# Side-chain substitutions in a minibinder against the AbiEii toxin

The starting design was a 90-residue minibinder, modelled with two helices and a C-terminal tail against AbiEii, the nucleotidyl transferase toxin of a type IV toxin-antitoxin system. All structures and binding changes here came from computational prediction, not from experiment.

Target sequence: MINSEFVSILKLLNERLESRDINWAITGSTNFALQGLAYEPNDIDIQTNQKGAYEIESLFKVYIRRPVSYSSNGSIRSHFGEMVINGVTVEIIGDIEKLVDGEWEKAPNLNEIIELINVVNLKLPVLSLEYEIEAYRKLGREDKAELLFKHLRNMDN

Starting binder sequence: NSSSGLSEEEEAAYAEELRAVARELSRRIAEAVARSSDEEGAAELRAMMAEVLRDLAEGRDLNEIAEKIHAANLRLFEFIGPGEPPRPFN

The binder's first and third helices met target residues K61 to P67, a helix end and the loop after it. Its tail ran across target F80, I76 and I93, placing binder F89 against target I96, A135, Y136 and L139. Each step below was made on the baseline, the best design up to that point, and compared with it.

## The helical face and the tail

The first step combined L18→M in the first helix, F77→M in the third and F89→I in the tail, and predicted binding was greatly reduced. Binder M18 still rested on target V62, but M77 only grazed target R65, whereas phenylalanine had lain against R66 and P67. Binder I89 found no lasting partner, and the pose shifted. Giving up both rings probably removed broad nonpolar surfaces that held the binder in place.

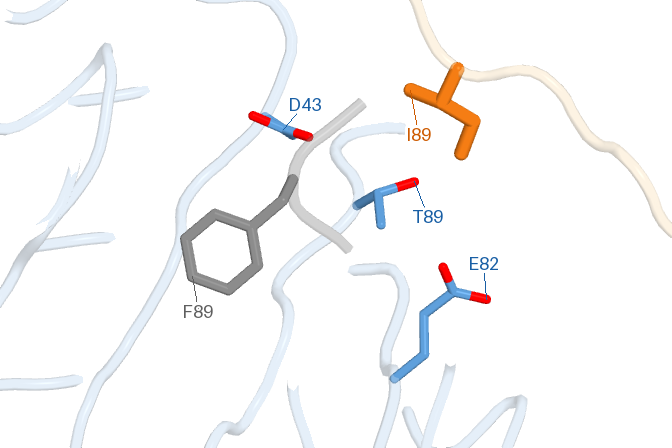
Close-up of F89→I near target D43, E82 and T89, with the old binder laid onto the new pose; the old side chain is gray, the new one orange and target residues blue. Each close-up shows one of several predicted models, with close polar atoms joined by dashes; some don't hold up in repeat predictions, and the text doesn't count them.

Next came A66→I, I69→A and F77→Q, all in the third helix. The modelled interaction got much weaker. Binder I66 gained packing on target K61 and V62, and Q77 hydrogen-bonded to the backbone of target P67, but A69 no longer reached V62. As the pose shifted, binder E17 lost its salt bridge to target R16 and its hydrogen bond to Y63, and binder V21 left V62. The gains apparently did not make up for unsettling the first helix.

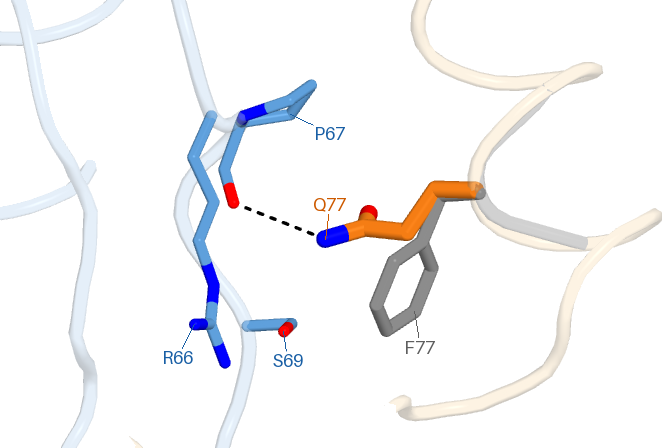
F77→Q beside target R66, P67 and S69, with the old binder laid onto the new pose.

V21→F in the first helix, with A66→K and H70→R in the third, was predicted to impair binding severely. No reliable pose emerged. In the baseline, binder V21 fitted against target V62 and Y63, while A66 and H70 lay by target K61. A ring may have crowded the first site, and positive charges near a lysine may have been repelled.

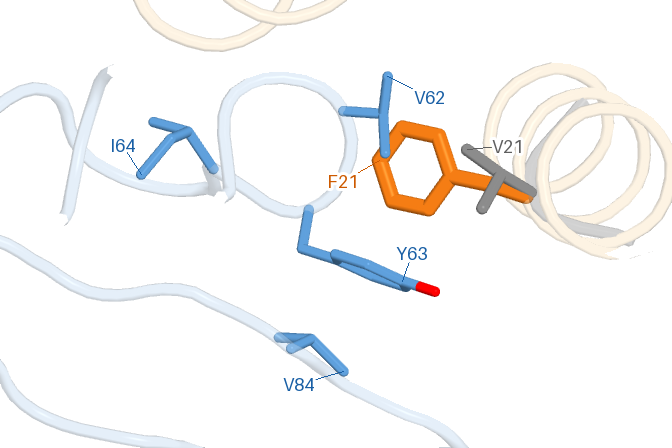
V21→F near target V62, Y63 and I64, with the variant laid onto the baseline pose.

With F77→K in the third helix and F89→L and N90→W in the tail, predicted binding was reduced. Binder K77 merely brushed target R65 and R66, unpromising neighbours for another positive charge. In a shifted pose, binder L89 made only glancing contacts, while W90 took over packing on target Y136 and L139. The tryptophan may have partly replaced the lost ring at position 89.

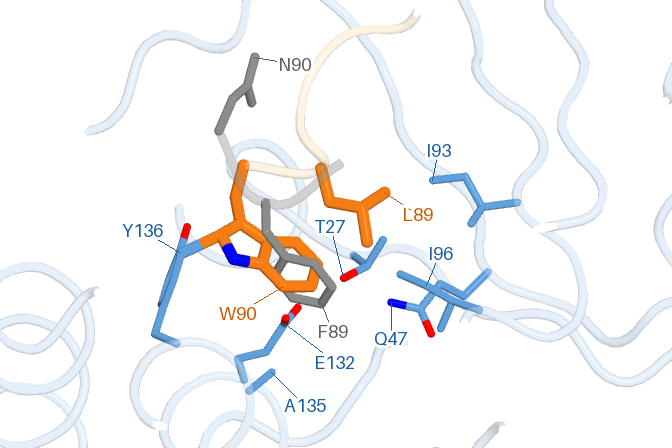
F89→L and N90→W among target Q47, I93, I96, E132, A135 and Y136.

The following step paired E17→T in the first helix with P88→N and N90→S in the tail. The modelled interaction weakened sharply, and the binder could not be placed with confidence. Threonine lacks the charge and reach with which binder E17 engaged target R16. Asparagine is more polar and flexible than P88, which had sat on target I76, I93 and I96. Either loss could have mattered, while binder N90 had bonded to target K144 only through its backbone.

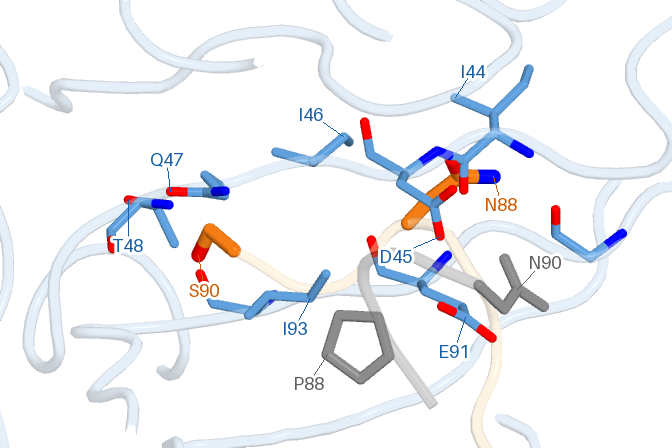
P88→N and N90→S near target D45, Q47, E91 and I93, with the variant laid onto the baseline pose.

E17→N in the first helix and R87→L in the tail together brought a large drop in predicted binding. Binder N17 kept a hydrogen bond to target Y63 but lost the packing on that ring and the salt bridge to R16. Binder L87 settled against target N73, which arginine had hardly touched. The shorter, uncharged residue at position 17 was the likelier cause, though it was not tested alone.

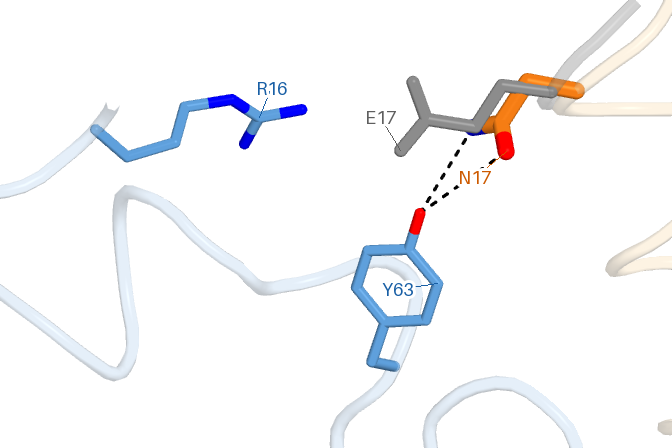
E17→N beside target R16 and Y63.

When L18→H in the first helix was joined by F89→W in the tail, the modelled interaction got far weaker. The more polar H18 kept little of the leucine's contact with target V62. Binder W89 lay against target Q47, I76 and I96, and no longer against A135, Y136 and L139. The larger ring apparently could not sit where phenylalanine had.

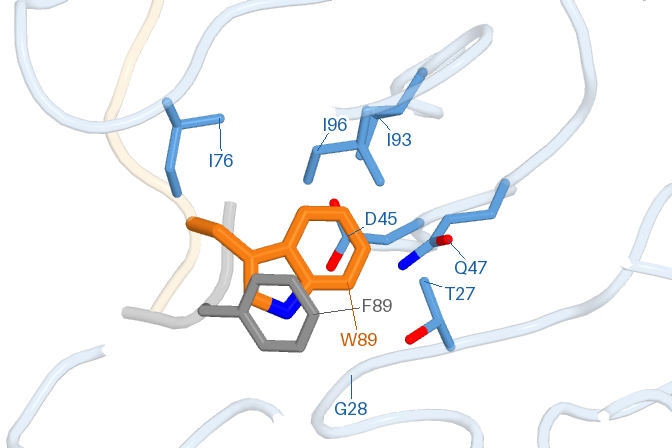
F89→W among target T27, Q47, I76, I93 and I96.

I69→Y and F77→Y in the third helix, plus P86→V in the tail, were predicted to impair binding heavily. The model offered no dependable pose, so any explanation is tentative. Tyrosine may have been too bulky where binder I69 met target V62, and valine may have loosened the tail where P86 met target F80. Binder Y77 at least retained a ring like the one that had covered target R66 and P67.

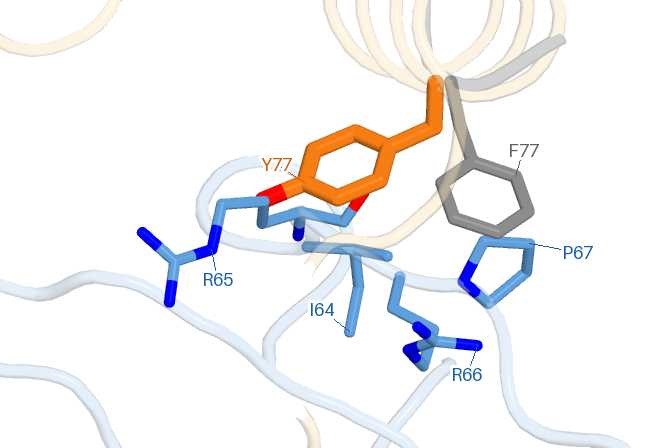
F77→Y near target R65, R66 and P67, with the variant laid onto the baseline pose.

Another step introduced I69→R and H70→T in the third helix and F89→R in the tail. Predicted binding fell. The binder adopted a different pose, with R69 forming a salt bridge to target E57 and both R69 and T70 leaning on target Y54. Binder R89 had no persistent contact. Putting charges in place of nonpolar side chains seems to have undone the original fit.

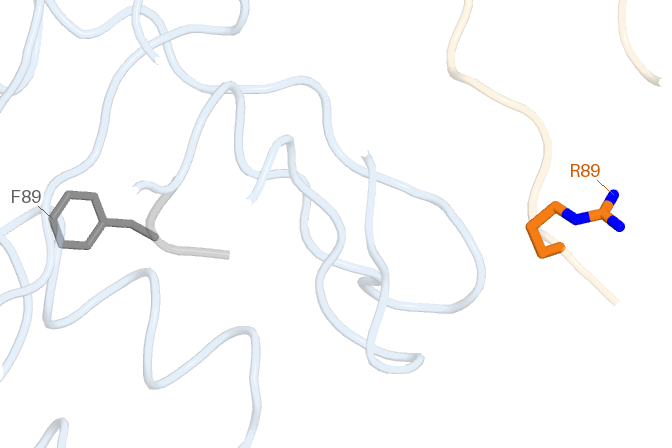
F89→R, with the old binder laid onto the new pose and no target residue close enough to be drawn.

A66→I and F77→Q returned in the third helix, now with P88→D in the tail, and predicted binding was strongly reduced. Binder I66 again packed on target K61 and V62, while Q77 moved to R65 as the pose shifted. Binder D88 only skimmed target I76 and R141, plausibly because a carboxylate suits a patch of isoleucines poorly. A new salt bridge from binder R87 to target E91 was evidently not enough.

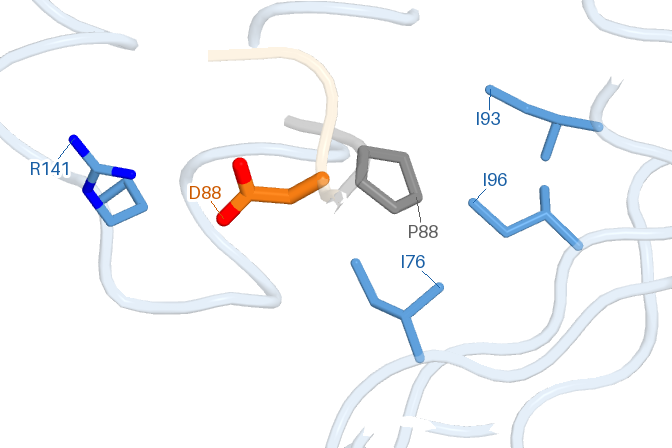
P88→D near target I76, I93, I96 and R141.

## The tail pocket and the target's P67 loop

L74→F in the third helix and F89→M in the tail left predicted binding essentially unchanged. Binder F74 rested on target P67 as leucine had. Binder M89 kept target I96 and Y136 and added I76, although it lost A135 and L139. A flexible nonpolar chain could apparently stand in for the ring. The hydrogen bond from binder N73 to the target K61 backbone vanished here, as in several weaker variants, so its loss alone was unlikely to explain them. The baseline was kept.

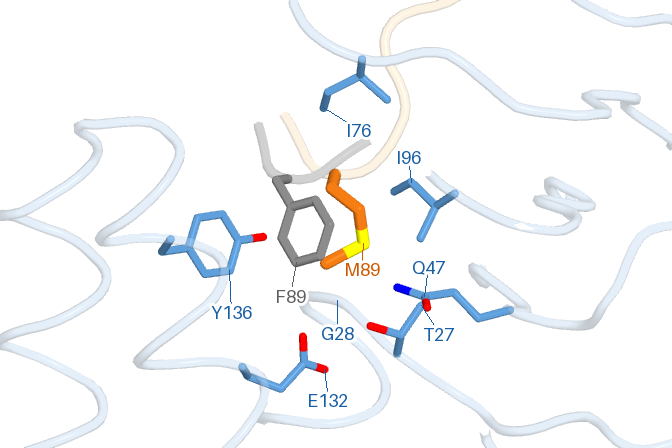
F89→M among target Q47, I76, I96, E132 and Y136.

The pair V21→W, in the first helix, and P82→D, in the tail, made the modelled interaction much weaker. No trustworthy pose was found. As with phenylalanine earlier, a large ring may not have fitted where binder V21 met target V62 and Y63. Replacing the rigid P82 could also have disturbed its backbone hydrogen bond to target R66.

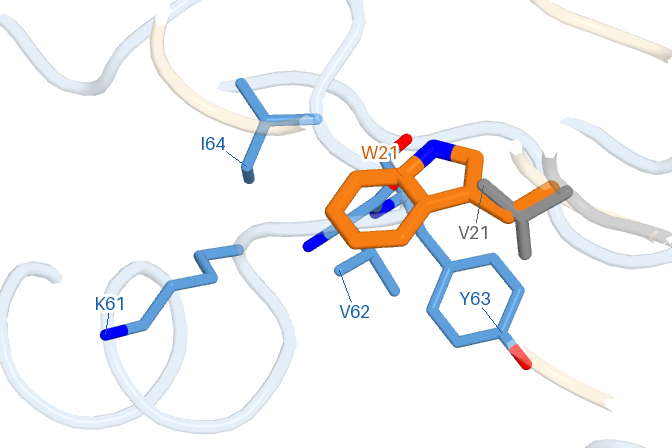
V21→W near target K61, V62, Y63 and I64, with the variant laid onto the baseline pose.

N1→Q at the N terminus and F89→Y in the tail were predicted to improve binding. Position 1 made no lasting contact before or after. Binder Y89 preserved the ring's packing on target I96, A135, Y136 and L139 and added hydrogen bonds to Q47 and E132, though the backbone bond to R141 was lost. The contacts suggested that its hydroxyl, reaching polar partners in an otherwise nonpolar pocket, supplied the gain. Both substitutions were carried into the new baseline.

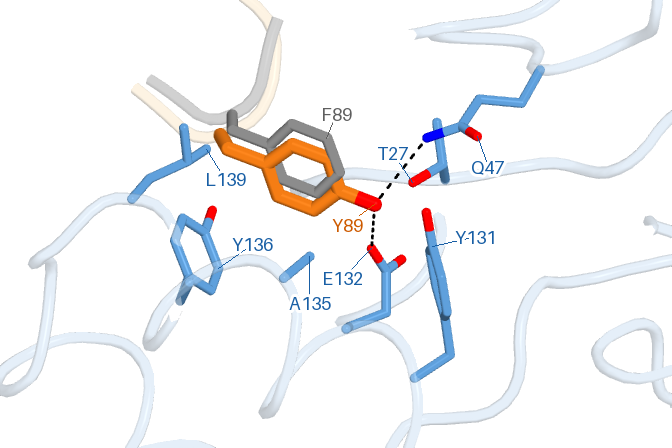
F89→Y among target T27, Q47, E132, A135, Y136 and L139.

## The edges of the helical face and the middle of the tail

After E24→Q in the first helix and H70→Y in the third, predicted binding stayed about level. Binder position 24 traded a salt bridge with target R65 for a hydrogen bond to target N86. Binder Y70 still packed on target K61 and I64, but hydrogen-bonded to E57 in place of the K61 backbone. These looked like roughly even exchanges, and neither was kept at this step.

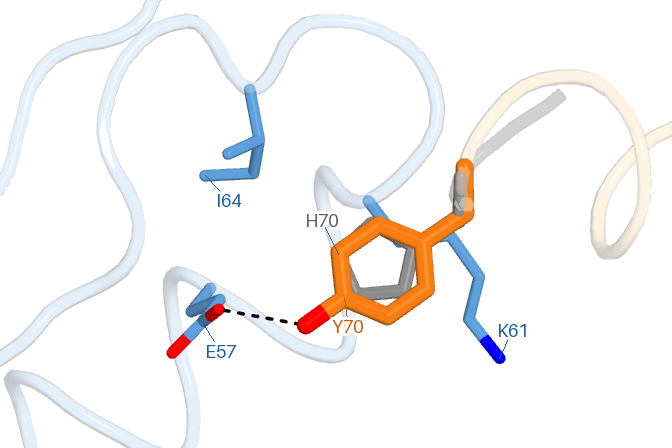
H70→Y beside target E57, K61 and I64.

E24→Q was then combined with its neighbour L25→A and with P86→S in the tail. The modelled interaction got stronger. Binder Q24 packed on target N86 and hydrogen-bonded to both its side chain and backbone, while position 25 remained out of contact. Binder S86 stayed on target F80 and gained a hydrogen bond to E91, which proline's side chain cannot make. Nearby, binder P85 and R87 picked up contacts with target N73. A better-seated tail may have helped, but no substitution was isolated, and all three entered the baseline.

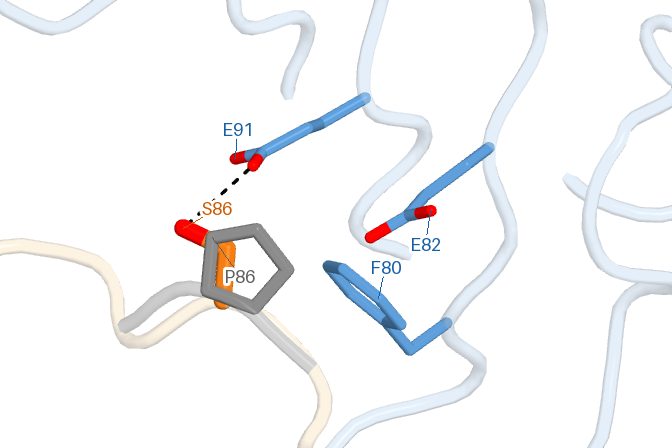
P86→S beside target F80, E82 and E91.

E8→P in the first helix, with H70→Y and F77→Y in the third, made no appreciable difference to predicted binding. Position 8 lay outside the interface. Binder Y70 again bonded to target E57, and Y77 covered target R66 and P67 as phenylalanine had, suggesting that either ring could serve. Binder N73 gained contacts with target K61 and I64, while Q24 and P85 lost some of theirs, perhaps cancelling the benefit. The baseline stood.

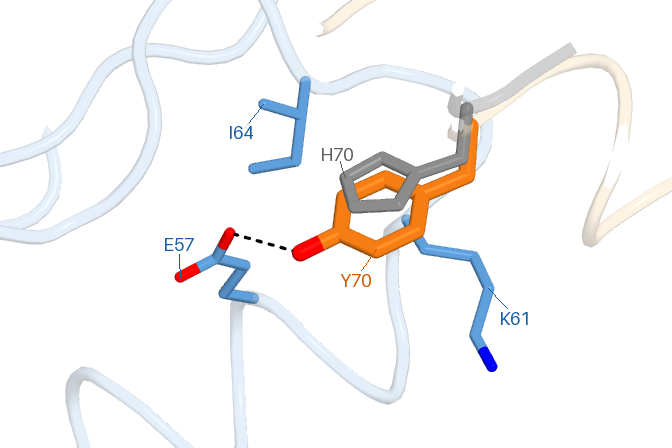
H70→Y with target E57, K61 and I64.

With E17→S in the first helix, A66→Y in the third and P85→L in the tail, predicted binding dropped steeply. The binder's placement became uncertain. Serine could not reproduce binder E17's salt bridge to target R16, and tyrosine added bulk close to target V62. Leucine removed a proline that had rested on target F80 and bonded through its backbone to target N73. Any of these might have contributed.

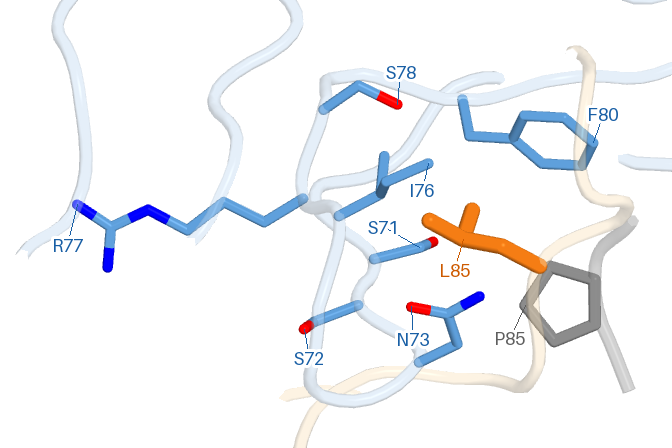
P85→L near target N73, I76 and F80, with the variant laid onto the baseline pose.

H70→N and F77→M in the third helix, together with E84→A in the tail, were predicted to impair binding greatly. No convincing pose resulted. Binder E84 had only brushed target R66 and N73, so the likelier losses were the rings of H70, on target K61, and F77, on target R66 and P67.

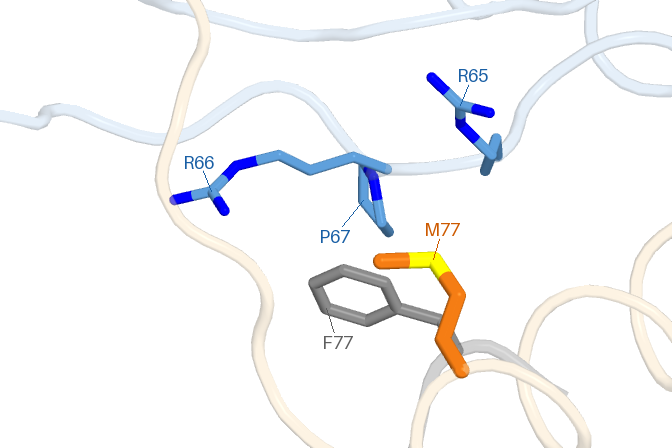
F77→M near target R65, R66 and P67, with the variant laid onto the baseline pose.

## What this target wants from a binder

The best design overall carried N1→Q, E24→Q, L25→A, P86→S and F89→Y. Its interface was modelled with confidence, and its predicted binding was improved over the start.

Final binder sequence: QSSSGLSEEEEAAYAEELRAVARQASRRIAEAVARSSDEEGAAELRAMMAEVLRDLAEGRDLNEIAEKIHAANLRLFEFIGPGEPSRPYN

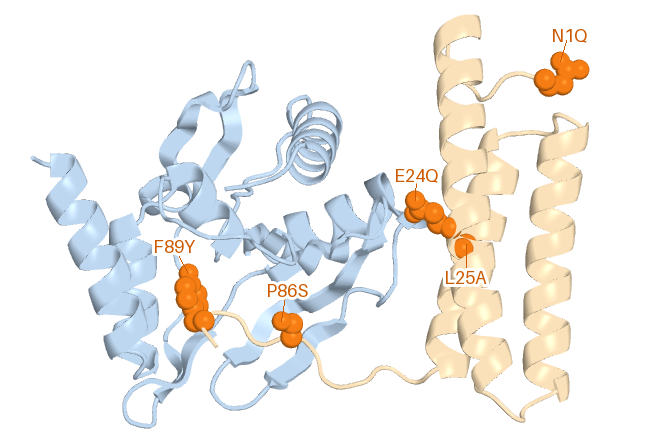
The whole final complex, with the target pale blue, the binder pale orange and side chains that differ from the start shown as orange spheres.

Because substitutions always came in groups, these preferences are inferences. On the helical face, the predictions favor glutamate at binder position 17, reaching target R16 and Y63, and aliphatic residues of the original size at 18, 21 and 69 around target V62. They favor rings at binder positions 70 and 77: histidine or tyrosine against target K61, and phenylalanine or tyrosine against R66 and P67. Glutamine at binder position 24, facing target N86, also fitted.

In the tail, the predictions favor tyrosine at position 89, packing in the pocket and bonding to target Q47 and E132. They also favor proline at 88 on the target's isoleucines and a small hydrogen-bond donor at 86 beside target E91.

They argue against shortening binder E17, enlarging V21 or A66, removing the ring at 77, and putting polar residues at 88. At position 89, isoleucine, leucine, tryptophan and arginine all appeared in designs with weaker predicted binding.